Biochemist: What does the starting design look like on its target, a Cupin 2 conserved barrel domain-containing protein from the Parcubacteria group?

Target: MEVKTGRVGESVVSATHGWVVGHMQSGLGQTTAVEVKLWRYDSQPDYPRKAFHGTEFIVIYGGILKISLGKDGECQDIILRGENQDYVVLGPGITKQVFVFKAPAFGVTVRWPSDPNLNQVFK

Starting minibinder, 76 residues: SETIKNLKQMLAILREDVAKKEAKGESAKSDFEQFKAVLRNHLAIAKRKGDKELVAFIEKLLKQVEKEEKEYEKRQ

Predicted complex (target, then binder):
Amino acid sequence: MEVKTGRVGESVVSATHGWVVGHMQSGLGQTTAVEVKLWRYDSQPDYPRKAFHGTEFIVIYGGILKISLGKDGECQDIILRGENQDYVVLGPGITKQVFVFKAPAFGVTVRWPSDPNLNQVFK
Amino acid sequence: SETIKNLKQMLAILREDVAKKEAKGESAKSDFEQFKAVLRNHLAIAKRKGDKELVAFIEKLLKQVEKEEKEYEKRQ
């Protein structure tokens, strides 16, 4: 029986920055089919706007995030509340930027496929 | 600024959440503490970037929230 366990607090500060399944893992967690991130924001990150060119699922379990979304000149803001376990599914190429409205904010992101070439960072 | 817009929206959410908790007889102490912590983090970022307009706005917002927190505590 092959089993792998871990803790979010250790994964978030690890070399994979909360990514526990996907192309970046080794052994049992390594796959190109899907990637899974366990994330936690204790404060507002200074992250750039990003896009993923596959499909992305985000669920929040604690705190509140505002996510500013954009594609093809169209803009939309969404609010995800951990108290409601809100989620969103994003199609390919939607740009996003995350704002922490209530910390700690924590949850799970699932993206498919797991391919580093699908990530785009804007300056 | 987008940050000022977001901070105003955060304040509206704080007020709604505090009101909901008071209506249920639940403590909102942690909501005020968490909101102030997020504001202080934004203040530090704004100061590091030299954004004087944003610094002034956040400092004013902290004072307003502290006033609202004191008023909340009196109602408890």

Structural biologist: Two helices lie against the target's strands and loops. Binder Asn6, Gln9, Met10 and Ile13, on helix 1, gather around target Phe101, while helix 2 follows the target loop from Ser43 to Asp46. Every structure and effect discussed here is computed, not measured.

Biochemist: Is predicted binding enhanced by D17N/D31L/H42N? Binder Asp17, on helix 1, pairs with target Arg81 but lies near Glu83. On helix 2, Asp31 pairs with target Lys102 and His42 rests against target Gln44.

Structural biologist: No, predicted binding is greatly diminished, and the mutant has no reliable placement. Losing two salt bridges may be responsible, but the three mutations can't be separated.

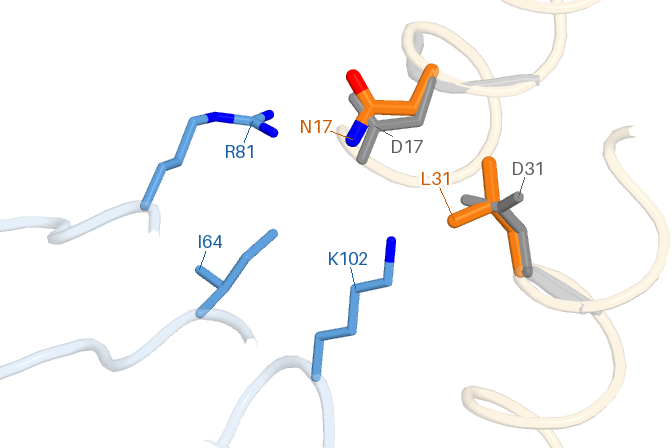
D17N/D31L overlaid on the earlier pose, with old side chains gray, new ones orange, and target Ile64, Arg81 and Lys102 blue. The close-ups each come from a single predicted structure, whose polar contacts are dashed; the text counts only contacts that most of the models share.

Biochemist: Binder Lys49, on helix 2, forms a salt bridge with target Asp46. With K49H, would modelled binding get stronger?

Structural biologist: No, it is predicted to stay about the same. Histidine hydrogen-bonds to that aspartate, and binder Ile45 settles against target Gln44 and Asp46, perhaps offsetting the lost charge pair. The starting design remains the current lead.

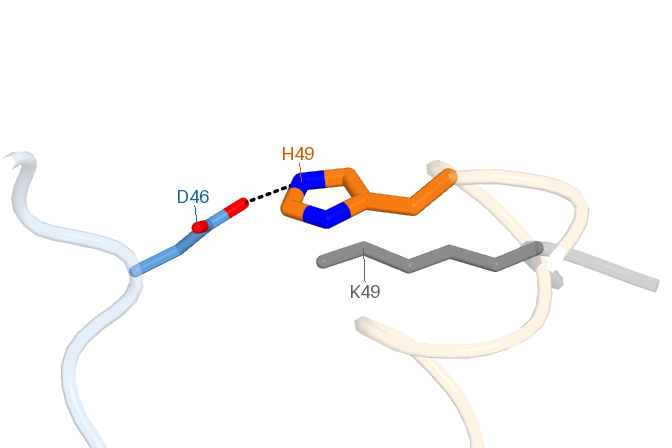
K49H with target Asp46.

Biochemist: Binder Asn6 and Gln9 hydrogen-bond to target Lys66 and, with Met10, contact target Phe101. Asn6 also touches target Phe99. Which is predicted to bind more tightly, N6E/Q9I/M10V or the current lead?

Structural biologist: The current lead, by a wide predicted margin. The mutant finds no convincing position. It probably loses the fit around the aromatic ring, though no single mutation can be blamed.

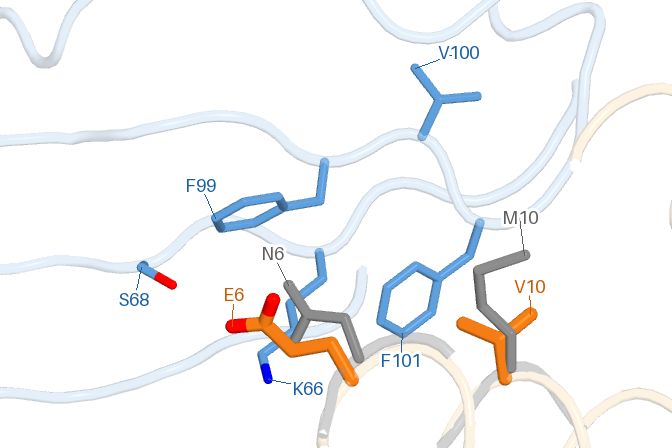
N6E/M10V overlaid on the earlier pose, with target Lys66, Ser68, Phe99, Val100 and Phe101.

Biochemist: Binder Asn41, on helix 2, leans on target Ser43. Should N41R be avoided?

Structural biologist: Not necessarily; it's predicted to be neutral, and isn't kept. Arginine only grazes target Gln44. Binder Glu16 gains a salt bridge to target Arg81 while binder Lys49 loses its own, so gains and losses may cancel.

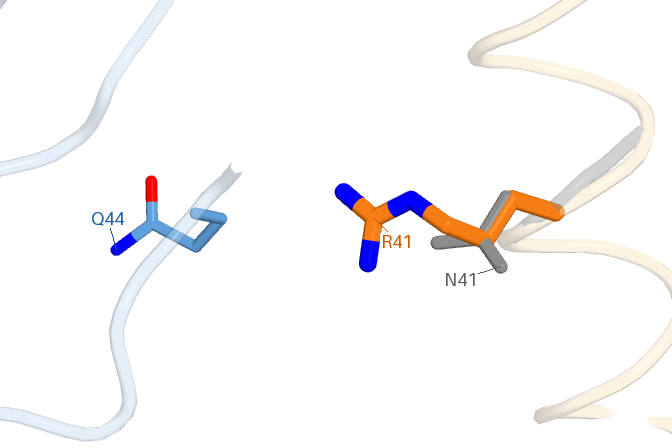
N41R with target Gln44, the old binder overlaid on the new pose.

Biochemist: Binder Val38, on helix 2, only just reaches target Val100 and Ala103. Is computed binding with V38L stronger or weaker?

Structural biologist: Stronger, in the prediction. Leucine nestles against target Ser43, Val100, Lys102 and Ala103, its extra reach apparently filling space that valine left open. Binder Asp17 also switches from target Arg81 to Lys102. This becomes the current lead.

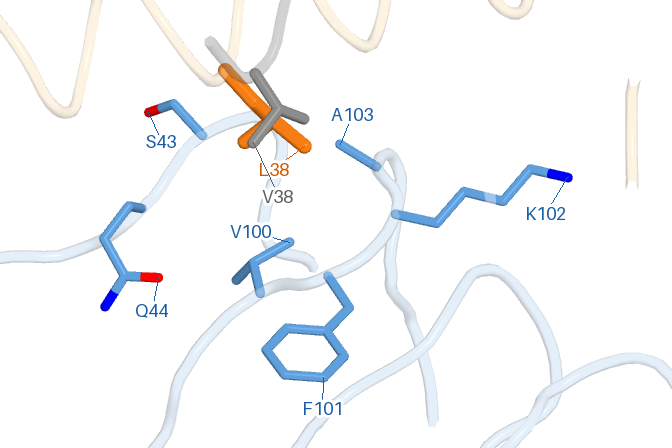
V38L with target Ser43, Gln44, Val100, Phe101, Lys102 and Ala103.

Biochemist: Might Q34N/H42N/K49H be expected to bind more poorly? On helix 2, Gln34 brushes target Ala103 and Pro104, His42 contacts target Gln44, and Lys49 pairs with target Asp46.

Structural biologist: No, it is predicted to bind better, and all three mutations carry forward. Asn34 skims target Ala103, Asn42 retains the Gln44 contact, and His49 hydrogen-bonds to target Asp46. Such similar contacts don't explain the gain. K49H alone was neutral in the starting design, and the credit here goes to the combination.

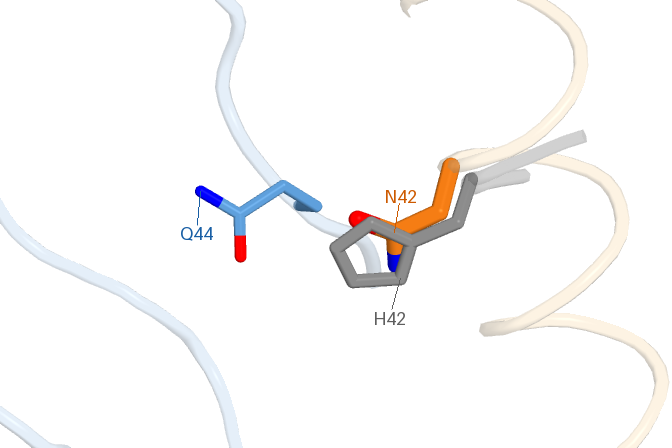
H42N with target Gln44.

Biochemist: Binder Leu38 now sits against target Ser43 and Val100. Does L38Y enhance predicted binding?

Structural biologist: No, modelled binding is sharply diminished. Tyrosine makes only glancing contact with target Val100, and the binder shifts, separating its Ile13 from target Ile64 and its Asn41 from target Ser43. The ring is probably too bulky for this space.

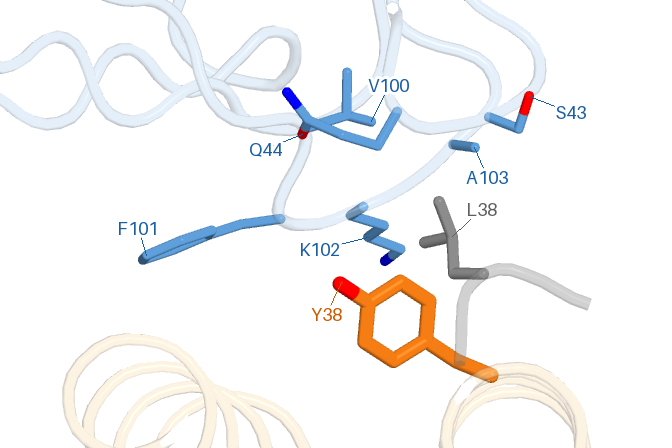
L38Y with target Ser43, Gln44, Val100, Phe101, Lys102 and Ala103.

Biochemist: Binder Ile45, on helix 2, lies across target Gln44 and Asp46. If the binder carried I45A, would modelled binding strengthen?

Structural biologist: No, it is predicted to weaken greatly instead. Alanine keeps no consistent contact, and binder Asn41 and Asn42 both lose their packing against target Gln44. Even polar loops offer carbon surfaces to cover, and isoleucine's bulk seems to hold the helix against this one.

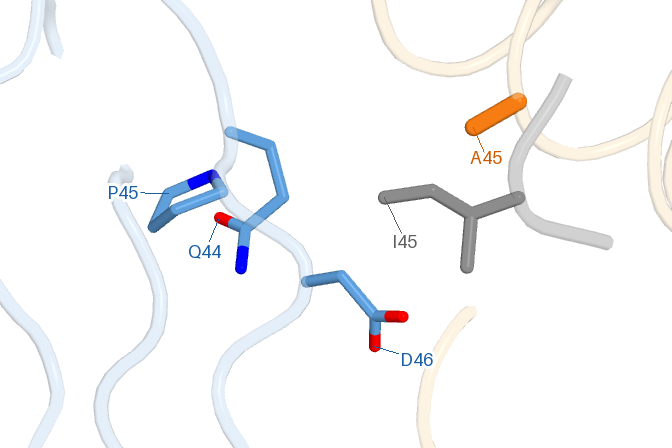
I45A with target Gln44, Pro45 and Asp46.

Biochemist: Binder Met10 presses against target Phe101. Between M10K and the current lead, which is expected to bind more tightly?

Structural biologist: The current lead, by far, in the prediction. No dependable complex emerges for the mutant. Lysine is long and flexible like methionine, but burying its charged tip in this nonpolar contact is probably costly.

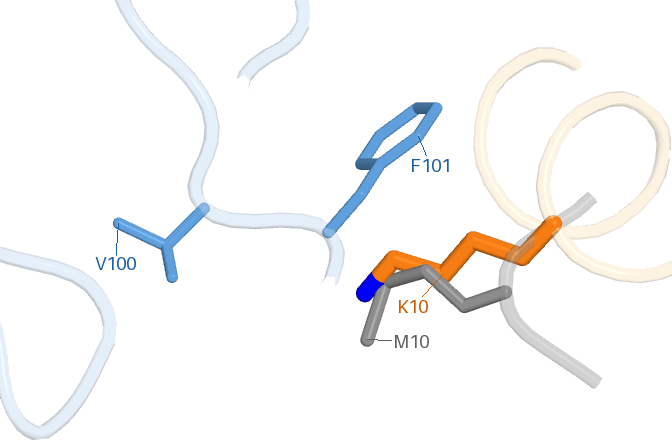
M10K with target Val100 and Phe101.

Biochemist: Binder Asn41 now touches target Ser43 and Gln44, and hydrogen-bonds to the latter's backbone. Is N41I one to avoid?

Structural biologist: Yes, predicted binding drops steeply, leaving the binder's position uncertain. Isoleucine's side chain cannot make that hydrogen bond. Arginine was tolerated in the starting design, so the position may need polarity, or dislike branching near the backbone, without strictly requiring asparagine.

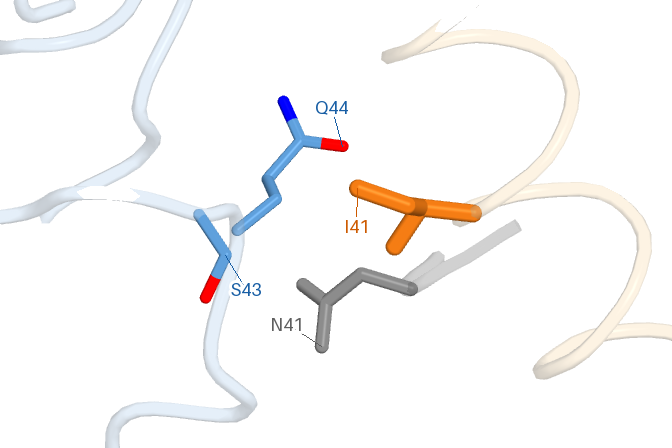
N41I with target Ser43 and Gln44.

Biochemist: Binder Lys5, on helix 1, sits near another positive charge, target Lys66. Which word fits predicted binding with K5I, stronger or weaker?

Structural biologist: Neither; it is computed to be about equal, so Lys5 stays. Isoleucine removes the like-charge pairing but makes no lasting contact. Flexible lysines can move apart, so the repulsion may have cost little.

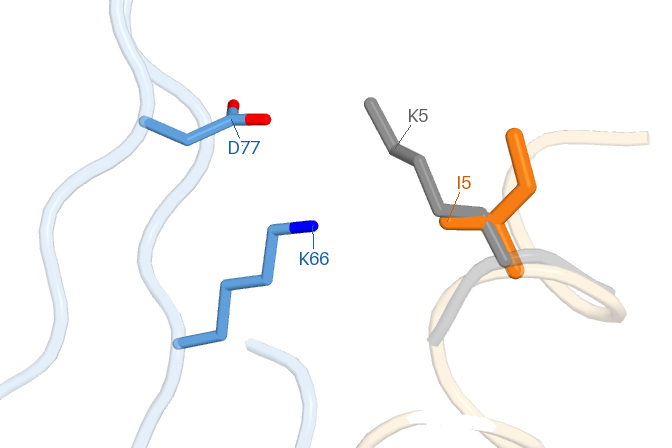
K5I with target Lys66 and Asp77.

Biochemist: Binder Ile13, on helix 1, contacts target Ile64 and Phe101. Might I13P be expected to bind more poorly?

Structural biologist: Yes, far poorer binding is expected, with no trustworthy arrangement of the complex. Proline lacks the backbone hydrogen that a helix needs for its bonding, so it may distort helix 1 as well as give up hydrophobic contact.

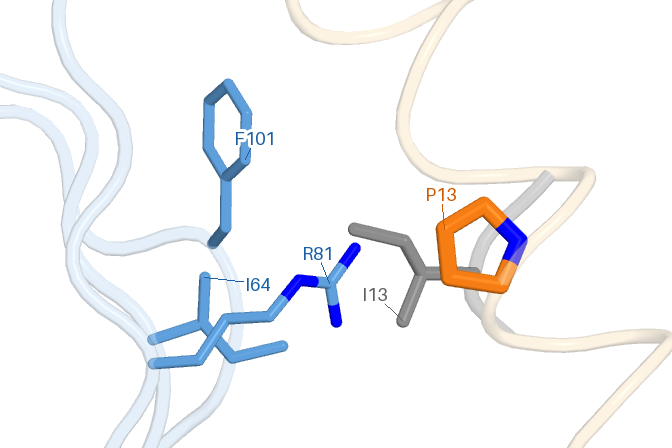
I13P overlaid on the earlier pose, with target Ile64, Arg81 and Phe101.

Biochemist: Binder Leu54, on helix 3, has no persistent contact with the target. Is modelled binding enhanced by L54A?

Structural biologist: Yes, predicted binding is enhanced, and this mutant becomes the current lead. Alanine doesn't engage the target either, so the contacts offer no explanation. A change in how the helices fit together is possible, but speculative.

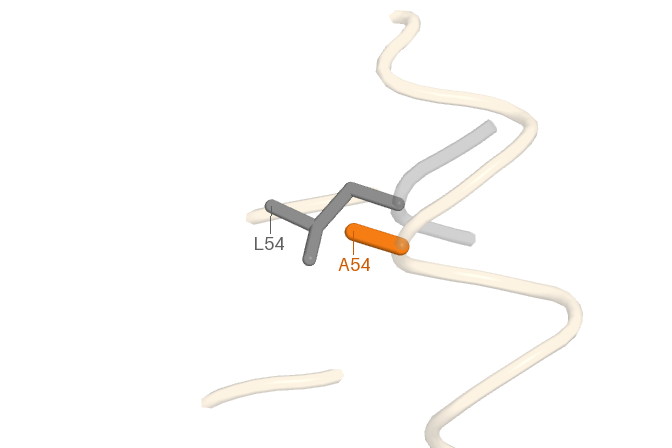
L54A, with no target residue near enough to draw.

Biochemist: Binder Leu38 still rests on target Ser43 and Val100. Would L38I make computed binding stronger?

Structural biologist: No, it would weaken greatly, according to the prediction. Isoleucine contacts target Lys102 instead. Binder Asn34 gains a hydrogen bond to the backbone of target Ala103, but Ile13 loses target Ile64 and Asp17 loses its salt bridge. Shape seems to matter: isoleucine, like valine, branches near the backbone, whereas leucine carries its bulk farther out without being as large as tyrosine.

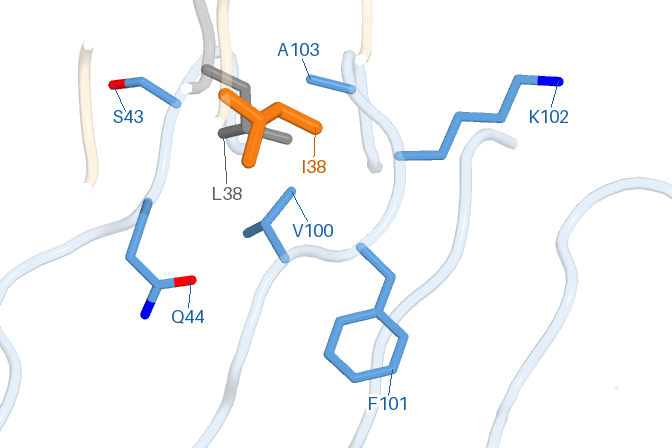
L38I with target Ser43, Gln44, Val100, Phe101, Lys102 and Ala103.

Biochemist: Binder Leu11, on helix 1, makes no regular target contact. Compare L11A with the current lead: which is expected to bind more tightly?

Structural biologist: Neither; they look equivalent in the prediction, and Leu11 stays. Alanine also lacks a stable target contact, so this position probably faces away from the interface.

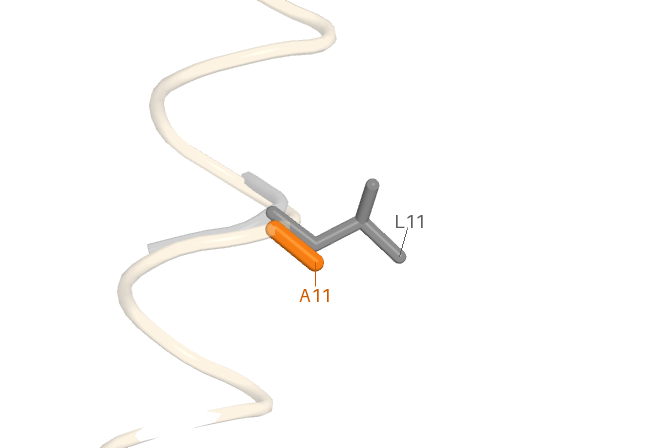
L11A, with no target residue near enough to draw.

Biochemist: Binder Ile13 still lies against target Ile64 and Phe101. Should I13D be avoided?

Structural biologist: Yes, computed binding falls sharply, and the binder cannot be placed with confidence. Aspartate would have to shed water to sit against two hydrophobic side chains. Together with the proline result, this suggests that the position needs a nonpolar residue compatible with a helix.

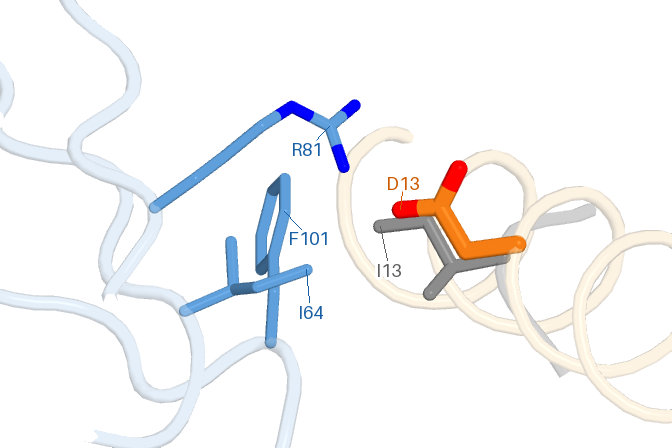
I13D overlaid on the earlier pose, with target Ile64, Arg81 and Phe101.

Biochemist: Which design comes out best overall?

Structural biologist: The one carrying Q34N/V38L/H42N/K49H/L54A. It is predicted to bind far better than the start, and its interface is modelled with confidence.

Final sequence: SETIKNLKQMLAILREDVAKKEAKGESAKSDFENFKALLRNNLAIAKRHGDKEAVAFIEKLLKQVEKEEKEYEKRQ

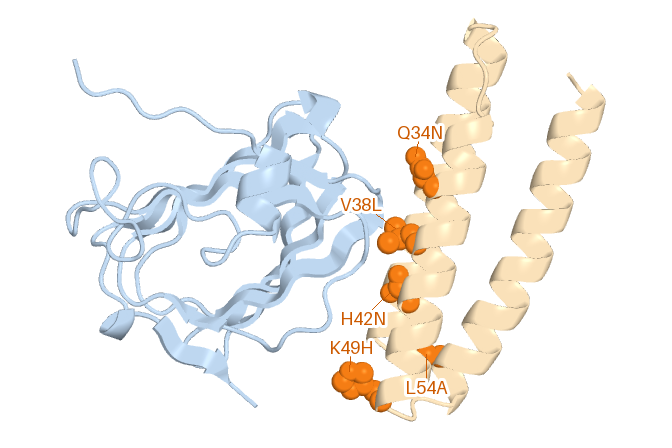
The whole final complex, with the target pale blue, the binder pale orange, and side chains that differ from the start as orange spheres.

Biochemist: So what does this target want from a binder?

Structural biologist: On helix 1, the predictions favor hydrophobic Met10 and Ile13 against target Phe101, with Ile13 also reaching target Ile64. Polar residues border that patch: binder Asn6 and Gln9 touch the same ring, Asn6 and Glu2 bond to target Lys66, and Asp17 pairs with target Lys102.

On helix 2, they favor leucine at 38 against target Ser43 and Val100, a polar residue at 41, where asparagine bonds to the backbone of target Gln44, and a bulky hydrophobic residue such as Ile45 across the loop. Binder Arg48 and His49 engage target Asp46, although lysine did about as well at 49. The predictions also favor Q34N/H42N/K49H as a set, and alanine at 54, for reasons the contacts don't reveal.

They argue against lysine at binder position 10, aspartate or proline at 13, tyrosine or a side chain branched near the backbone at 38, isoleucine at 41, and trimming 45 to alanine.